Student: The target is an alpha/beta hydrolase from Bacillales, possibly one domain of it. Where does our 77-residue minibinder sit?

Target: MIVEDTPPPFPDKPIEIPSSPVAPLPFDWQVVTAMIKQLNEPNPDWWQNLPNINMPTLIIGGGSSHIPQNKLLEVSKLIPNCELVTIGDAGHFVHETHLPEFLAAVERFLDS

Starting binder: DPDFAPLFGVALDPPVRELVRELARQGREPARETYPISDDLTFELYALEVDDRLLIASVALRTKEGTPAGLNVLFRR

Computed backbone of the complex, before any changes:
Amino acid sequence: MIVEDTPPPFPDKPIEIPSSPVAPLPFDWQVVTAMIKQLNEPNPDWWQNLPNINMPTLIIGGGSSHIPQNKLLEVSKLIPNCELVTIGDAGHFVHETHLPEFLAAVERFLDS
Amino acid sequence: DPDFAPLFGVALDPPVRELVRELARQGREPARETYPISDDLTFELYALEVDDRLLIASVALRTKEGTPAGLNVLFRR
């Protein structure tokens, strides 16, 4: 399992849920509203279930990301077989700006 | 589901899963689609097929102040 710069939802600034989309979507509006609700009202079960992830896991963090990197460290300590790799000057979308470094970490993990 | 392991319970509803798969089929280069949600929010889909073994996919919300914690999901074939 490979994860890019994403912890489970945690308490943060609430995001206002718009009453409707500003433009037509090729998917249900409730997908967006459900995602926002999960971010605004974090279910603690996501954090409580991390020790139950028994598959090898790689987390790739962006060192310049707005995502708190200490949260990724917490996740890596809770998942039994987990490696955290931080790419120092990358933002949240590590693969977008640092694709060679991202792929090198992925390939190393898959070969181990 | 080996194609879509739900990570952290941000539901990839069937329509979103199909959009990500369709986006991944579009080419060898990263494919990205963005959808305006409000003045301050954009919903973003991103997909890259790396090899026959690996599909990289991202579903995220972007804000003007910064990207909130979104779901970045990596698939293994």

Tutor: Across the target's N-terminal strand and loops, the helix around M35, and the region from H92 onward. All structures and binding effects here are computed; nothing is made or measured.

Student: I'll name binder mutations, then the target residues they touch. The first trial is L7->E/A11->V/R32->P/F43->Y. L7 contacts M1 and V3, A11 grazes Q38, R32 salt-bridges E96, and F43 contacts F27, V32 and M35. Is predicted binding worse?

Tutor: Yes, worse, with no reliable pose. Proline cannot keep the salt bridge, and polar groups may suit those greasy patches poorly.

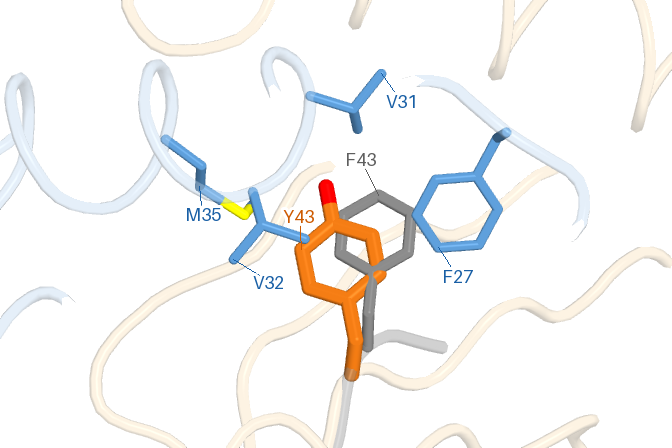
Binder F43->Y by target F27, V32 and M35, with the old side chain gray, the new orange and target residues blue. Each close-up shows one of several predicted models, with close polar atoms joined by dashes; some don't hold up in repeat predictions, and the text doesn't count them.

Student: Back to the start, with P15->A/V50->L/A69->G/G70->S. P15 grazes F27, V50 contacts L103, A69 contacts L39, and G70's backbone hydrogen-bonds to T6. Might this bind more poorly?

Tutor: No; it should bind better, and becomes the best design so far. The pose shifts: A15 meets Q30, L50 adds F102, G69 only brushes M35 and L39, and S70 hydrogen-bonds to H92. Leucine's reach and serine's hydroxyl plausibly help.

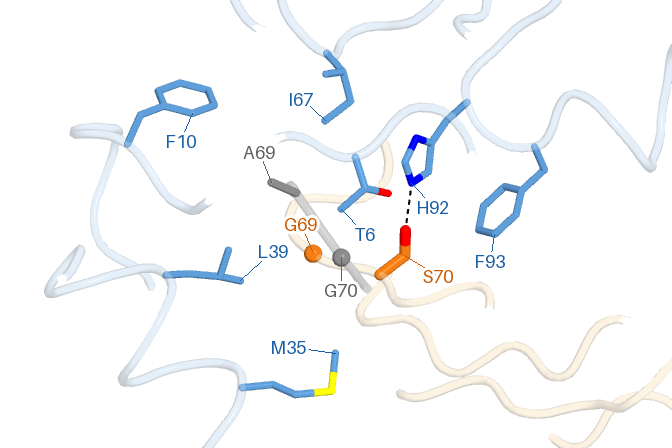
G70->S/A69->G near target T6, L39, H92 and F93.

Student: Building on that, predict complex formation for L12->D/I37->A/I56->A/R62->P. L12 grazes Q38 and W46; I37 contacts P18, W29 and V32; I56 contacts H95 and F102; R62 contacts F93.

Tutor: It is predicted to be strongly disfavoured, without a dependable pose. Alanines probably leave hydrophobic gaps, and proline may disrupt its strand.

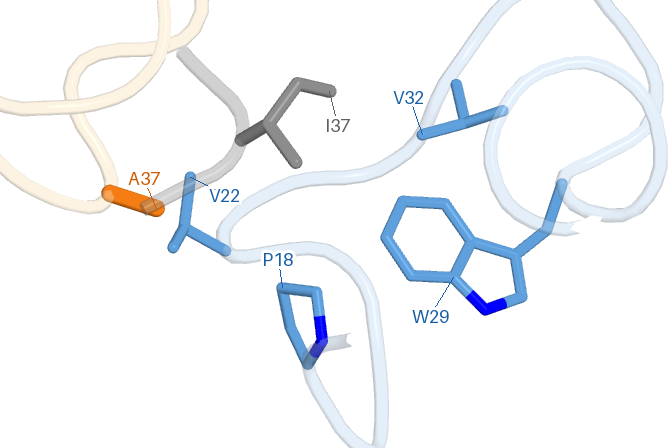
I37->A, overlaid on the earlier pose, near target P18, W29 and V32.

Student: Take F8->E/F43->W/V59->A/R62->N. F8 contacts V3, T6 and W46; F43 contacts F27, V31, V32 and M35; V59 contacts M35; R62 contacts F93. True or false: predicted binding changes very little.

Tutor: False; it deteriorates sharply, and no placement is convincing. Glutamate may fit F8's nonpolar surroundings badly, while tryptophan could crowd F43's site.

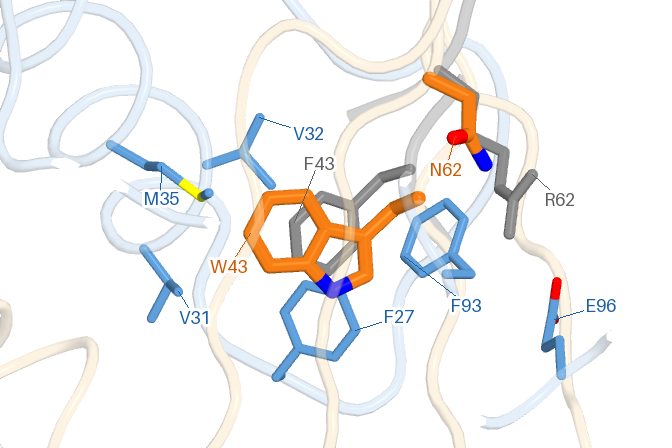
F43->W/R62->N near target F27, M35 and F93.

Student: In A11->L/I37->A/I56->R/S70->G, A11 contacts W46 and hydrogen-bonds to Q38 through its backbone, I37 contacts W29, I56 contacts F102, and S70 bonds to H92. Is predicted affinity intact?

Tutor: No, it drops steeply, leaving the pose uncertain. Losing serine's hydroxyl and both isoleucines could each contribute.

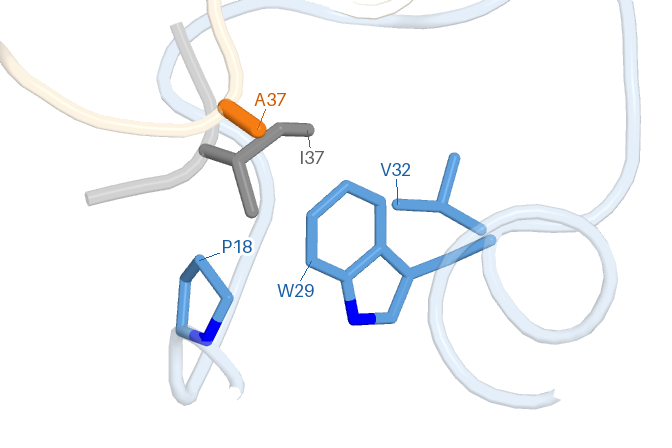
I37->A near target P18, W29 and V32.

Student: L7 now contacts P8, and A15 contacts Q30. Does L7->R/A15->P compromise predicted binding?

Tutor: Yes, severely, with no trustworthy pose. The starting binder accommodates P15, so suspicion leans toward arginine's charge in a nonpolar spot.

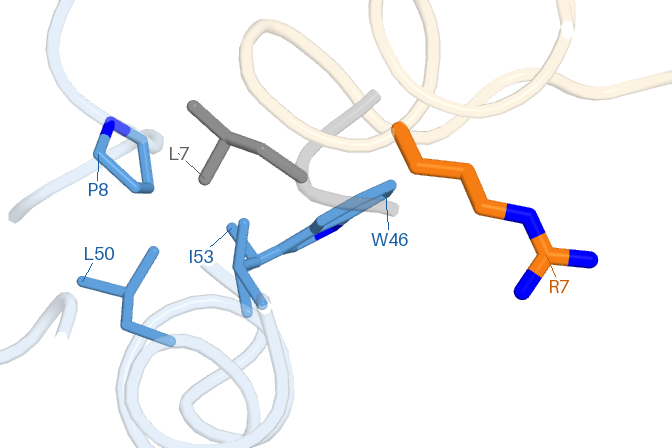
L7->R near target P8, W46 and L50.

Student: Next, A5->W/Y35->N/F43->T/T67->W. A5 contacts M1; Y35 covers L25, P26 and F27; F43 contacts F27 and M35; T67 meets H66, H92 and F93. Is predicted binding worse?

Tutor: Yes, far worse, and no clear pose emerges. Removing the rings around target F27 likely costs packing, and the tryptophans may not fit.

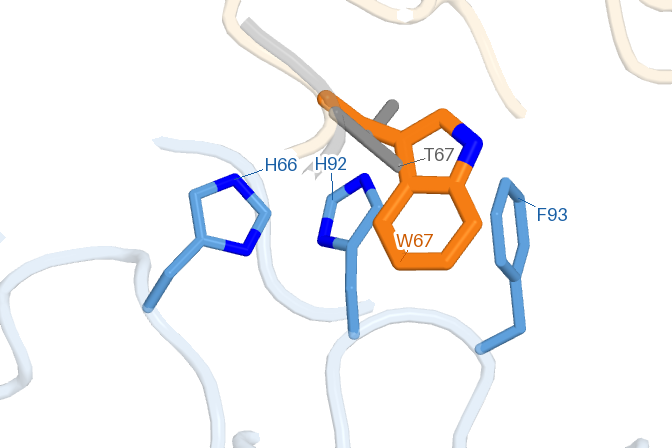
T67->W near target H66, H92 and F93.

Student: Might I37->K/R62->M bind more poorly? I37 lies against P18, W29 and V32, and R62 against F93.

Tutor: Yes, much poorer binding is expected, with the pose unresolved. Lysine probably puts charge into a hydrophobic pocket, though methionine may share the blame.

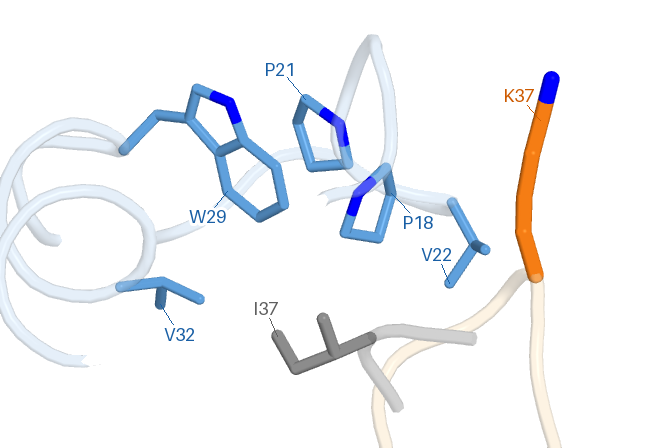
I37->K, overlaid on the earlier pose, near target P18, W29 and V32.

Student: Predict complex formation for A11->I/L12->H/I37->F/N72->D. A11 and L12 lie by Q38 and W46, I37 fills that same pocket, and N72 contacts F93 and hydrogen-bonds to E4.

Tutor: It is predicted to be heavily disfavoured, with no credible pose. Aspartate could repel target E4, and phenylalanine may be the wrong shape for the pocket.

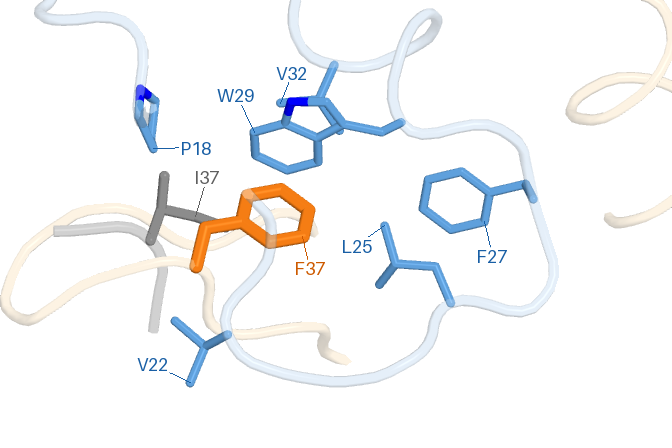
I37->F near target P18, W29 and V32.

Student: For V10->L/L12->D, V10 has no consistent contact, and L12 grazes Q38 and W46. True or false: predicted binding changes very little.

Tutor: False; it improves greatly, giving a new best design so far. L10 packs against M35, Q38 and L39, D12 rests on W46, and binder E65 gains a salt bridge to K13. Leucine probably reaches hydrophobic surface that valine cannot. L12->D also appears in an earlier losing combination, so a group's result cannot condemn every member.

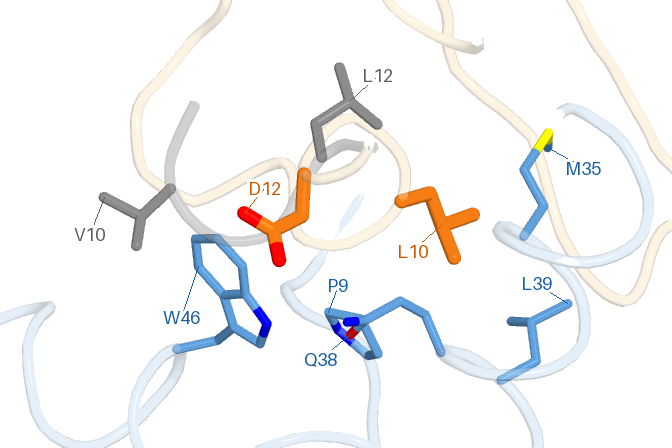
V10->L/L12->D near target M35, L39 and W46, with the old binder overlaid on the new pose.

Student: From there, consider L19->F/S38->D/I56->R/V59->I. L19 contacts F27 and V31, S38 grazes P18 and V22, I56 contacts H95 and F102, and V59 contacts M35. Is predicted affinity intact?

Tutor: No, it drops greatly. F19 and I59 keep their partners, D38 meets P18, and R56 bonds to E4 and H95 but leaves F102. The new polar contacts may not repay the lost hydrophobic packing.

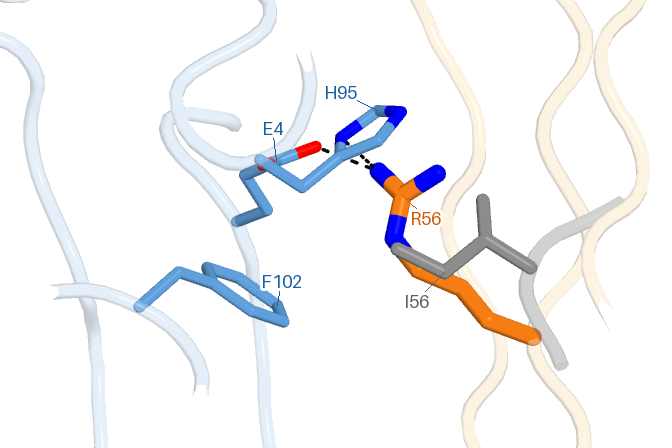
I56->R near target E4, H95 and F102.

Student: Does A15->L/Y35->W/I37->M/L74->M compromise predicted binding? A15 contacts Q30, Y35 covers L25 through F27, I37 contacts W29, and L74 contacts I2.

Tutor: Yes, badly, and the binder cannot be placed reliably. The replacements are all hydrophobic, so shape may be the trouble.

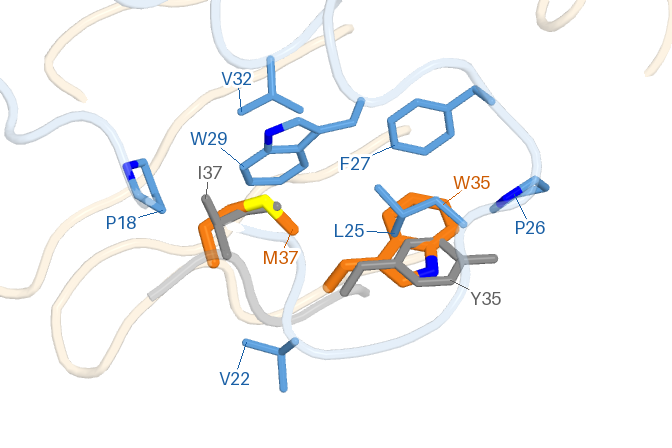
I37->M/Y35->W near target L25, F27 and W29.

Student: In A5->I/D13->L/I37->Y/P68->Q, A5 contacts M1, D13 hydrogen-bonds to Q30, I37 contacts W29, and P68 contacts I15. Is predicted binding worse?

Tutor: Yes, much worse, without a settled pose. Leucine cannot make aspartate's side-chain hydrogen bonds, and tyrosine may fit the pocket poorly.

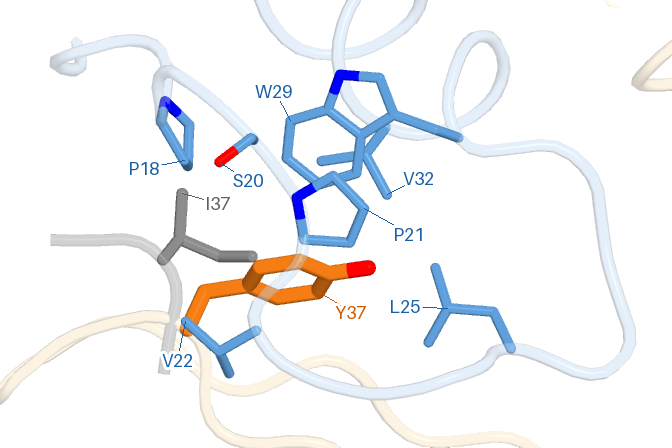
I37->Y near target P18, W29 and V32.

Student: P36 contacts V22, while T42 has no regular partner. Might P36->E/T42->S bind more poorly?

Tutor: Yes, poorer binding is expected. E36 only skims V22, and S42 still lacks a partner. Glutamate may suit this nonpolar loop less well, but the contacts explain little.

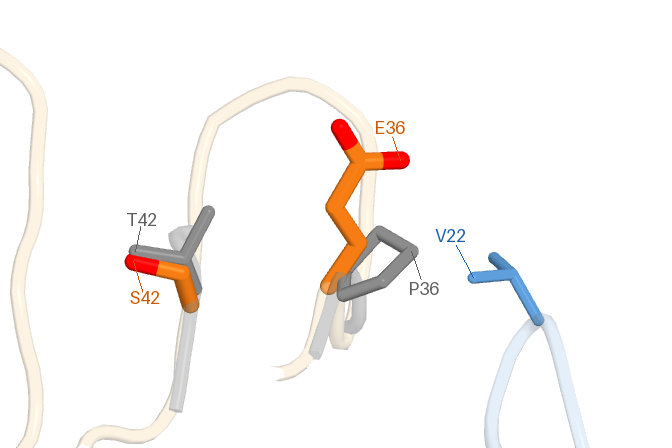
P36->E/T42->S with target V22.

Student: Predict complex formation for L19->A/Y35->H/R53->E/S58->H. L19 and Y35 both contact F27, R53 salt-bridges E107, and S58 grazes F93.

Tutor: It is predicted to be strongly disfavoured, with the placement doubtful. Packing around F27 likely thins, and the charge reversal could repel E107.

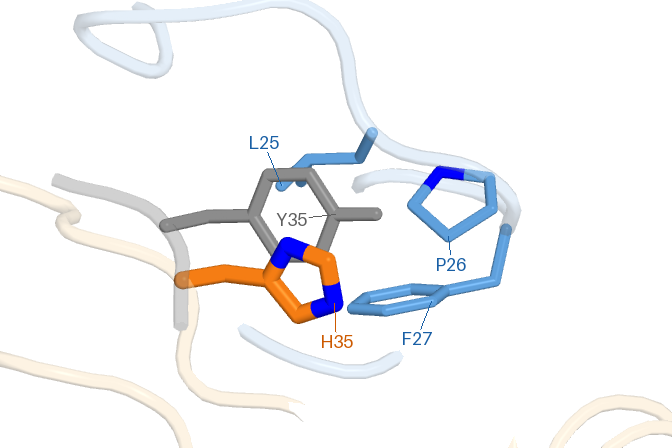
Y35->H near target L25, P26 and F27.

Student: Take A15->N/R32->H/Y46->F/L54->I. A15 contacts Q30, R32 salt-bridges E96, Y46 hydrogen-bonds to H95, and L54 grazes L103 and V106. True or false: predicted binding changes very little.

Tutor: False; it deteriorates greatly as the pose shifts. N15 brushes D28, H32 brushes H95 and E96, F46 merely packs against H95, and I54 meets L110. Losing the salt bridge and hydrogen bond plausibly hurts.

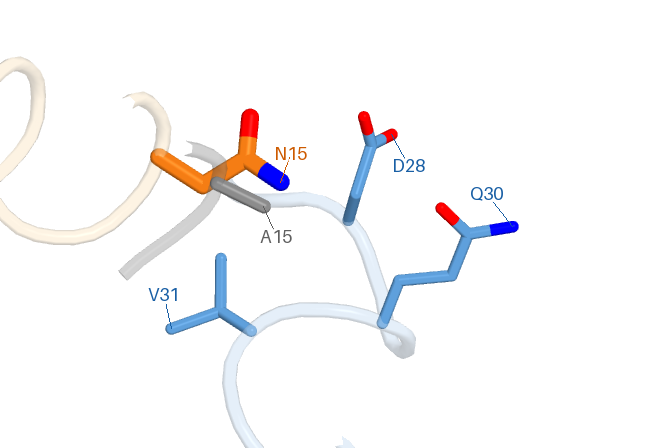
A15->N near target D28, Q30 and V31.

Student: Does S38->D/V59->I/E65->D/L74->I leave predicted affinity intact? S38 grazes P18 and V22, V59 contacts M35, E65 salt-bridges K13, and L74 contacts I2.

Tutor: No, it drops sharply. D38 meets P18, I59 keeps M35, and I74 adds F102, but D65 loses K13, perhaps being too short. S38->D/V59->I also appears in another losing trial, so that pair is suspect too.

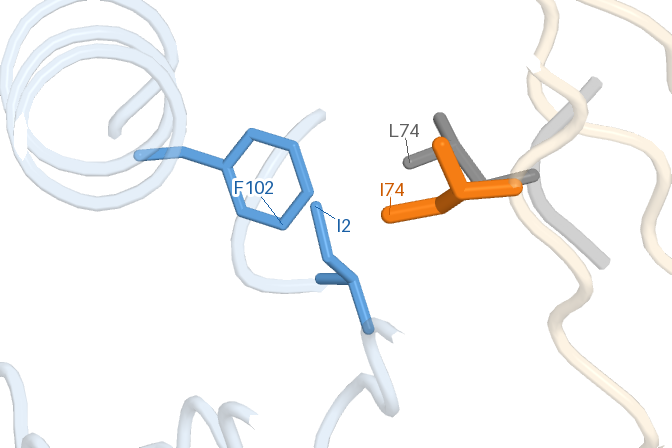
L74->I near target I2 and F102.

Student: Does P36->W/L48->R/D51->S/A60->T compromise predicted binding? P36 contacts V22, L48 grazes H95, D51 sits near the like-charged E107, and A60 has no stable contact.

Tutor: No, it's an improvement, and is kept. S51 packs against L103, while W36 brushes V22 and L25, R48 brushes H95, E96 and L99, and T60 brushes F93. Binder I37 gains a backbone hydrogen bond to V22. Relieving repulsion from E107 is a plausible reason, though no mutation is isolated.

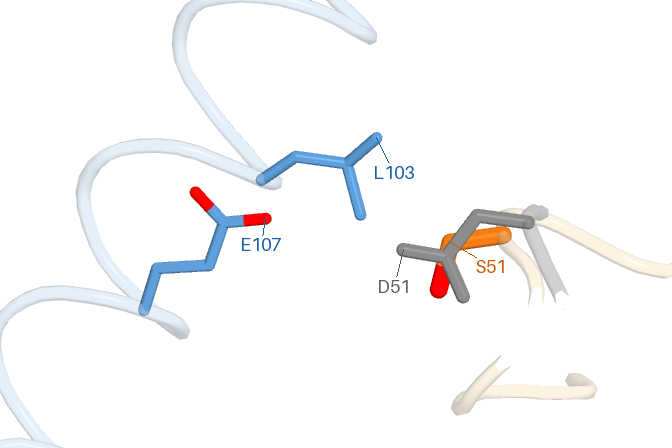
D51->S near target L103 and E107.

Student: Which design is best overall?

Tutor: That one, combining P15->A/V50->L/A69->G/G70->S, V10->L/L12->D and P36->W/L48->R/D51->S/A60->T. It has a confidently modelled interface and is predicted to bind far better than the start.

Final binder: DPDFAPLFGLADDPAVRELVRELARQGREPARETYWISDDLTFELYARELSDRLLIASVTLRTKEGTPGSLNVLFRR

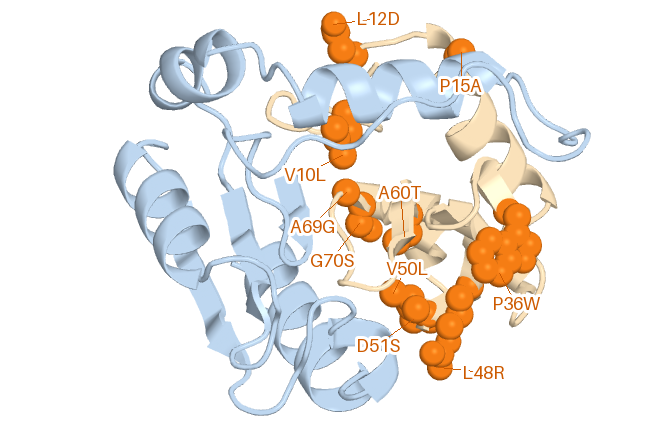
The final complex, target pale blue and binder pale orange, with side chains changed from the start as orange spheres.

Student: What does this target want?

Tutor: The predictions favor fitted hydrophobic side chains: binder L10 against target M35 and L39; L19, Y35 and F43 around F27; I37 against P18, W29 and V32; and L50 against L99 and F102. They also favor polar partners: binder D13 for target Q30, R32 for E96, Y46 for H95, E65 for K13, S70 for H92 and N72 for E4, with a small neutral residue at binder 51.

They disfavor charge at binder 7, 8 and 56, acids facing target E4 or E107, and new prolines within strands. Every replacement tried for binder I37 or F43, smaller or larger, belongs to a losing variant. Since mutations always come in groups, these single-position preferences remain inferences.